# Stepwise mutation of a minibinder against TerB

The target is the tellurite resistance protein TerB from Myxococcota, possibly a single domain of it.

Target sequence: MKPQNPSALHILAFVYLTFSHVTDGELSHEEIDTIARVLHGWVPDATSDQISRVIVDTAAWVHSVASDEERLAQAETYTHLMKEQMSEKQRSAVLVNLIELARADGKITATEEQFIGLLTRILGLG

Starting design, a helical minibinder of 65 residues: MTEEEFKELLKSMTLEEFEKFKKEFIKRFLKESGGKYSPKMLKYLIILLEFFFERYPKEYEEAMQ

Backbone model:
């Protein structure tokens, strides 16, 4: 159930929740807590309720997408939009957000490394 | 260069040196990858990003603002 007018925070959440969904297949409590912390870092003035609402709505959105192939394609499209909207420093921080998320439940897997590599290419820090 | 040698190289840098090195490393990564990412290059990218988070957490937090 896609938000009618997704905010920049919804788009960021979509990319991070898609990362968790396609690499692990399920969202752990550790991953949800990590996503909440990193999203709050982007909008420090938001309340905890506002962050939780974005996560809940966006998780439902990710789940409603028909397949992992389509989830990835939409996440790639949003990553290109993020490149256009973000400074070089902000794009570097997105990559570190992914590192934190990948570490939420321990060791970074080969699948997670590949996803991080893909987003690094799209965000193009040069 | 081993992963340990790479980590020691990063530790030897000032923040200014690290920021320049990070920019050049990622440029090289993008140029050489061509849509395929070698496992070795990905490991070094991961080390670089983890070092940024661990060593310069204030700069990382400021980047989000």
């Amino acid at each position: 159930m896609k938000p009618q007018n997704p905010s920049a925070l919804h788009i960021l959440a979509f990319v991070y929740l898609t990362f968790s969904h396609v690499t692990d297949g399920e969202l752990s409590h550790e991953e949800i807590d990590t996503i909440a912390r990193v999203l709050h870092g982007w909008v420090p003035d938001a309340t905890s309720d506002q962050i939780s609402r974005v996560i809940v709505d966006t998780a439902a959105w990710v789940h409603s997408v028909a397949s992992d192939e389509e989830r990835l394609a939409q996440a790639e499209t949003y990553t290109h939009l993020m490149k256009e909207q973000m400074s070089e420093k902000q794009r570097s921080a997105v990559l570190v957000n992914l590192i934190e998320l990948a570490r939420a439940d321990g060791k970074i897997t080969a699948t997670e490394e590949q996803f991080i590599g893909l987003l690094t290419r799209i965000l193009g820090l040069g | 260069m081993t992963e340990e040698e790479f980590k020691e190289l990063l530790k030897s840098m000032t923040l200014e040196e690290f920021e320049k090195f990070k920019k050049e490393f990622i440029k090289r990564f993008l140029k050489e990858s061509g849509g395929k990412y070698s496992p070795k290059m990905l490991k070094y990218l991961i080390i670089l990003l983890e070092f940024f988070f661990e060593r310069y957490p204030k700069e990382y937090e400021e980047a989000m603002q």

The site is a largely helical surface, comprising target residues from E88 to the C-terminus and a patch around G41 and W42. All structures and binding outcomes here are computer predictions, not measurements. Each step mutates the working design, the best binder so far, and is compared with it.

## 1. E32→M

As a result of E32→M, predicted affinity holds. In binder helix 2, the glutamate has no steady target contact, and methionine only grazes target R121. Binder K23 gains packing against target G126, to no evident benefit. The mutation is not retained.

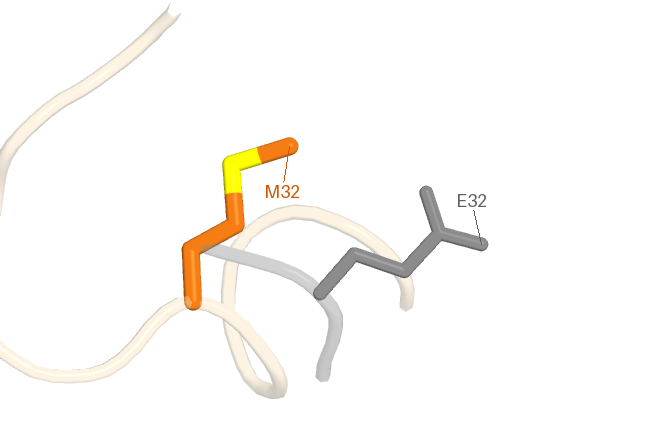
E32→M, with the old side chain in gray and the new in orange; target residues, blue in the close-ups, are too distant to appear here. Dashes in these pictures mark polar contacts in a single prediction; only those that persist from model to model count as bonds in the text.

## 2. K22→M

It would seem that K22→M leaves predicted affinity far lower. This helix 2 lysine hydrogen-bonds to target S92, whereas the variant cannot be placed reliably on the target. Methionine has similar reach but no charged, hydrogen-donating tip, which suggests that the tip matters. K22 stays.

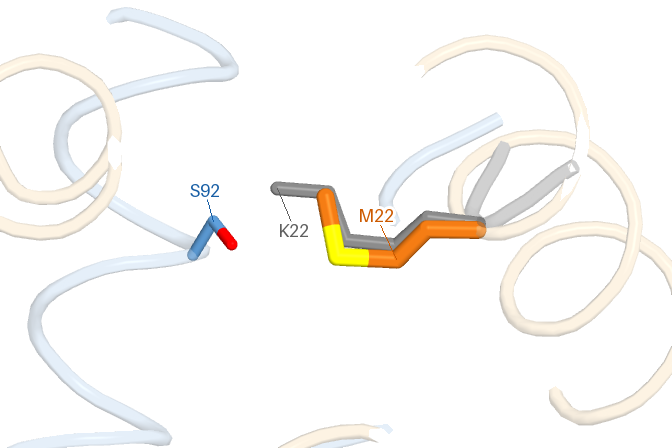
K22→M beside target S92, superimposed on the earlier design's pose.

## 3. L45→Y

In a word, the prediction for L45→Y is worse, and by a wide margin. The leucine, in helix 3, rests against target T120, and with tyrosine no dependable binding mode emerges. A rigid ring bearing a hydroxyl may be too bulky or too polar for this space. L45 stays.

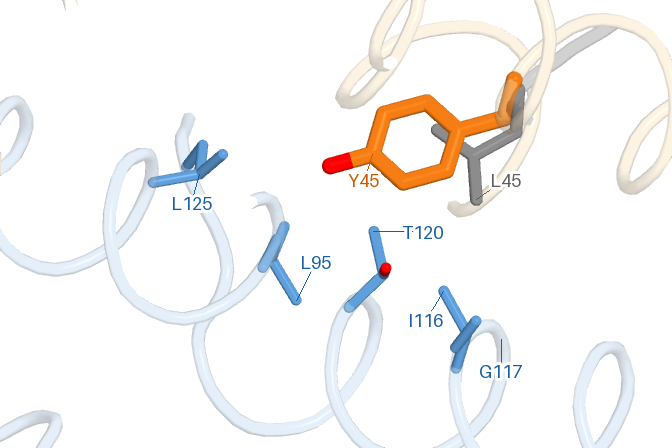
L45→Y near target L95, I116, G117, T120 and L125, superimposed on the earlier design's pose.

## 4. L42→M and F53→L

Computed affinity following L42→M and F53→L turns out far higher. Both lie in helix 3. M42 keeps the leucine's contact with target E113 and extends to G117, while L53 covers target V96 and E100 as phenylalanine did. The salt bridge to target R103 passes from binder E50 to E54. A smaller side chain at 53 may let the helix settle more closely, although this step cannot separate the mutations. Both enter the working design.

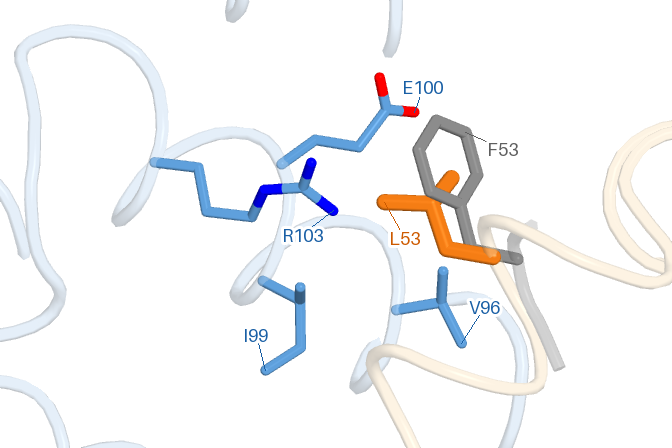
F53→L with target V96, I99, E100 and R103.

## 5. K36→P

As a result of K36→P, modelled affinity stays about level. Neither residue engages the target steadily from this binder loop, which apparently accommodates proline's restricted backbone. The working design is unchanged.

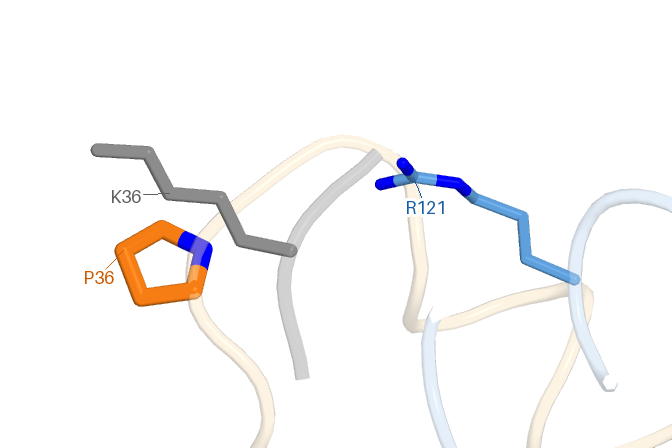
K36→P with target R121.

## 6. M64→E

M64→E appears to leave expected affinity much lower. The methionine, near the end of helix 4, lies against target G41 and W42, and the glutamate variant yields no trustworthy complex. Pressing a carboxylate against glycine and tryptophan would plausibly cost hydration without supplying a charged partner. The mutation is discarded.

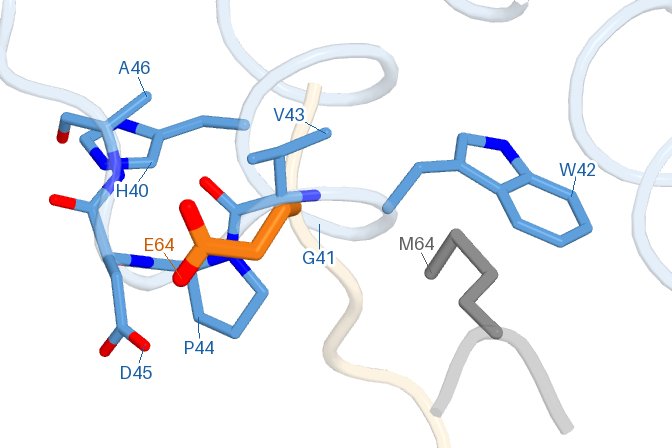
M64→E near target G41, W42 and their neighbors, superimposed on the earlier design's pose.

## 7. M64→Y

The predicted verdict on M64→Y is far worse. Methionine's packing on target G41 and W42 again gives way to an uncertain placement of the binder. Tyrosine is uncharged and could in principle stack on tryptophan, so shape probably matters here as well as charge. M64 stays.

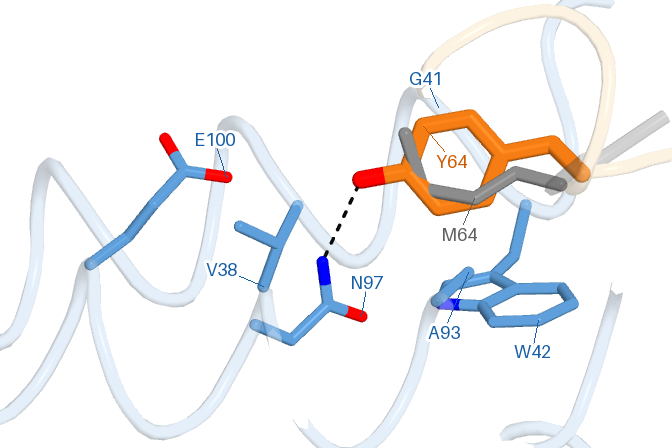
M64→Y with target V38, G41, W42, A93, N97 and E100.

## 8. Y37→E and M64→V

Predicted affinity following Y37→E and M64→V turns out far lower. Beforehand, the binder's loop residue Y37 touches target G117, and M64 meets target G41 and W42. Afterward, no reliable arrangement is found. Short, branched valine is a natural suspect given the earlier results at 64, but this step alone cannot assign the loss. The pair is discarded.

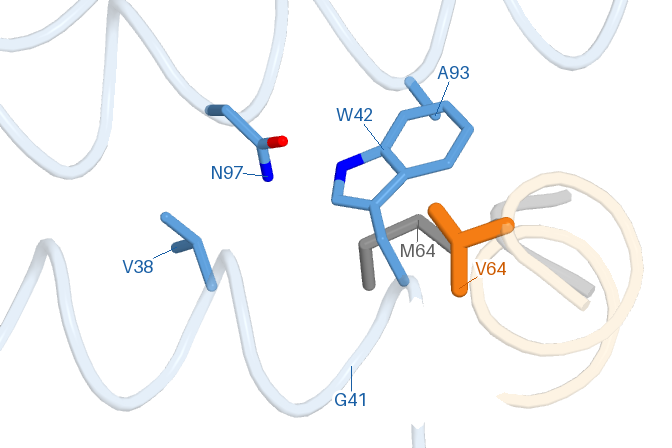
M64→V with target V38, G41, W42, A93 and N97.

## 9. K22→R

With K22→R, computed affinity holds. Arginine preserves the hydrogen bond to target S92, packs against that serine and forms a salt bridge with target E88. However, binder K23 loses its own bridge to E88, and binder Y37 leaves target G117, so gains and losses may cancel. Taken with step 2, this suggests that position 22 needs a positively charged hydrogen-bond donor. Lysine is kept.

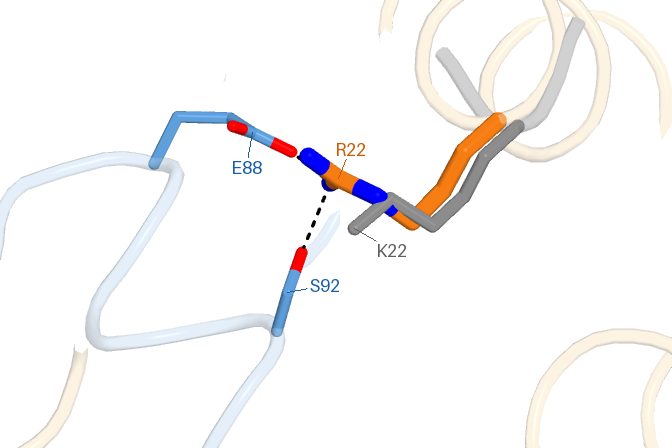
K22→R with target E88 and S92.

## 10. M64→L

It would seem that M64→L leaves modelled affinity far lower. Leucine still contacts target G41 and W42, but packing shifts elsewhere. Binder Y37 and M42 lose target G117, and binder I46 trades target I116 for I108, while binder L30 gains target T120 and L49 gains V96. These changes do not clearly explain so large a drop. All the results at 64 are consistent with a need for methionine's flexible, unbranched, nonpolar chain, and it is retained.

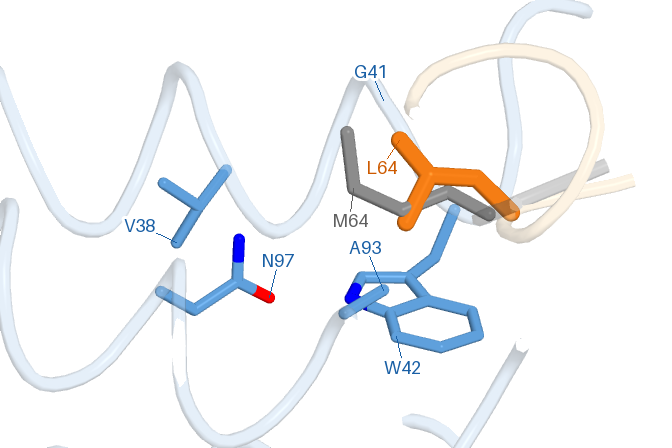
M64→L with target V38, G41, W42, A93 and N97.

## 11. L30→K and K43→A

In brief, the prediction for L30→K with K43→A is much worse. L30, in helix 2, packs against target R121 and G124, while K43, in helix 3, only brushes target E113. The double mutant has no well-defined placement. Lysine at 30 could repel target R121, and alanine at 43 removes a charge complementary to E113, so either may contribute. Neither is kept.

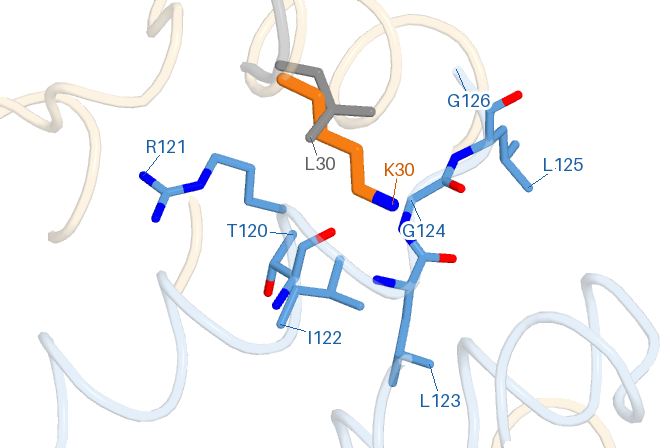
L30→K beside target T120 through G126, superimposed on the earlier design's pose.

## 12. Y37→E

Expected affinity following Y37→E turns out higher. The tyrosine's packing on target G117 is replaced by a salt bridge to target R121, although binder L30 loses touch with target G124. An acidic loop residue plausibly suits the nearby arginine better than an aromatic ring does. The result also points to M64→V as the likely source of the loss in step 8. E37 joins the working design.

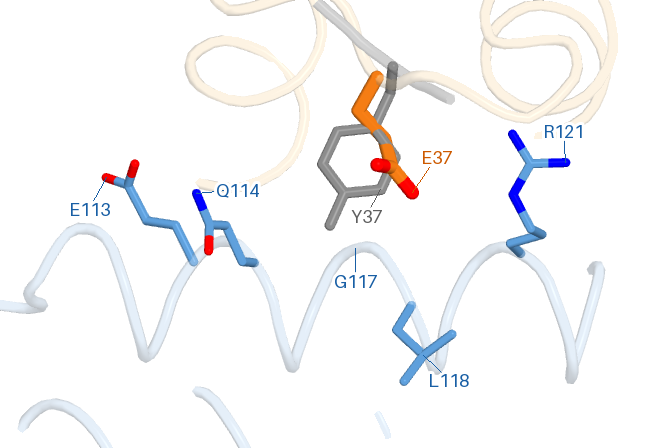
Y37→E with target E113, Q114, G117, L118 and R121.

## 13. K43→A and A63→Q

As a result of K43→A and A63→Q, predicted affinity decreases. In the current working design, K43 forms a salt bridge with target E113, which alanine cannot make. Q63, in helix 4, touches target K89 just as alanine did. Binder K22 also loses its hydrogen bond to target S92, and packing rearranges around binder I26, F29, L30 and M42. The lost polar interactions are a reasonable explanation, but neither mutation is tested alone. Both are dropped.

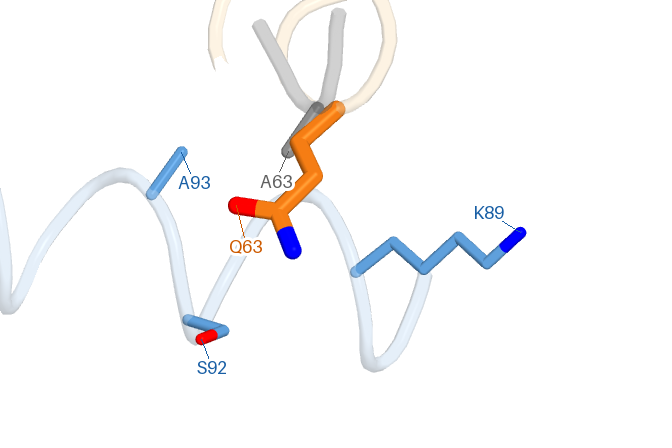
A63→Q with target K89, S92 and A93.

## 14. L53→K

L53→K appears to leave computed affinity far lower. Lysine maintains contact with target V96 and E100 and even forms a salt bridge with E100. Meanwhile, the bridge between binder E54 and target R103 disappears, and binder M42 and I46 shift their packing. A charge beside the target's valine, and near its R103, may cost more than the new ion pair returns. L53 stays.

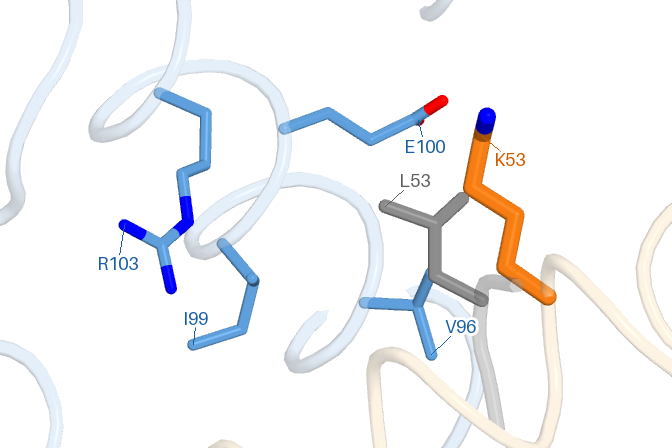
L53→K with target V96, I99, E100 and R103.

## 15. L30→A

In a word, the prediction for L30→A is better. Leucine at this stage contacts only target R121, whereas alanine reaches R121, G124 and L125. Binder I26 gives up its contact with target L125. The smaller side chain may allow helix 2 to approach the target's C-terminal turn, where glycine leaves the backbone exposed. A30 is carried forward.

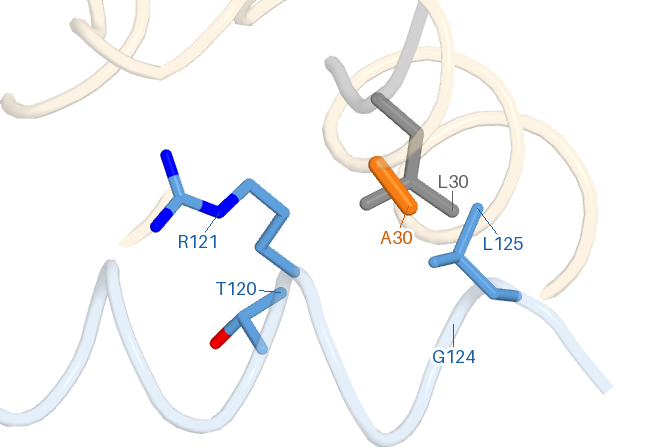
L30→A with target T120, R121, G124 and L125.

## 16. M42→L

Modelled affinity following M42→L turns out essentially unchanged. Leucine keeps target E113 and exchanges G117 for Q114, while binder E50 gains contact with target I108. This reversion suggests that F53→L supplied most of the gain in step 4, although the binder has since changed elsewhere. M42 is kept.

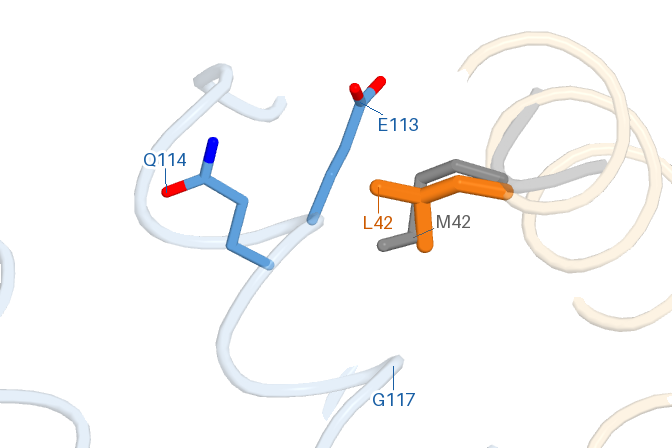
M42→L with target E113, Q114 and G117.

## Final design and target preferences

The best design overall is that of step 15, carrying L30→A, Y37→E, L42→M and F53→L. It is predicted to bind far better than the starting design, with a confidently modelled interface.

Final sequence: MTEEEFKELLKSMTLEEFEKFKKEFIKRFAKESGGKESPKMMKYLIILLEFFLERYPKEYEEAMQ

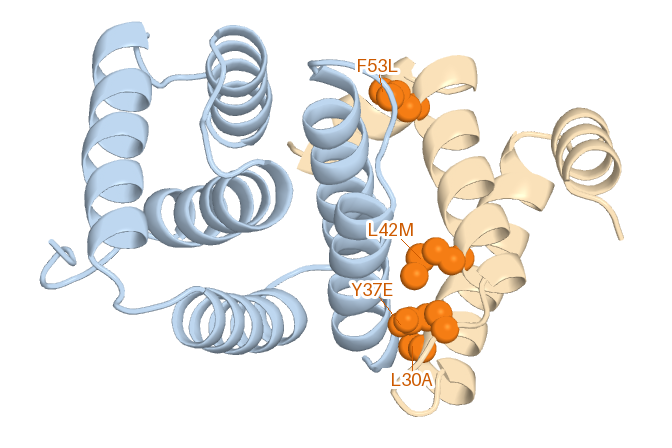
The final complex, with the target in pale blue, the binder in pale orange and side chains that differ from the start as orange spheres.

The predictions favor a nonpolar binder face along target L95, V96, I99, I116 and T120, supplied by I26, F29, L45, I46, L49, F52 and L53. Binder Y60 adds packing and hydrogen bonds to target N97 and E100, though it is never varied. Where tested, fit appears to matter more than bulk: leucine is preferred at 45 and 53, and alanine at 30, opposite target G124. Position 42 accepts methionine or leucine, but at 64, against target G41 and W42, methionine outperforms every alternative tried.

Around this core, the predictions favor complementary charges. Lysine or arginine at binder position 22 meets target S92 and E88, while binder K43 pairs with target E113 and binder E54 with target R103. Glutamate is favored over tyrosine at 37, although its bridge to target R121 is not evident in the final model. Binder positions 32 and 36 tolerate the changes tried without benefit.

The predictions argue against removing the polar tip at 22, placing tyrosine at 45, introducing lysine at 53 and replacing M64, even with a residue as similar as leucine. Lysine at 30 and alanine at 43 are also suspect, though each appears only in combination.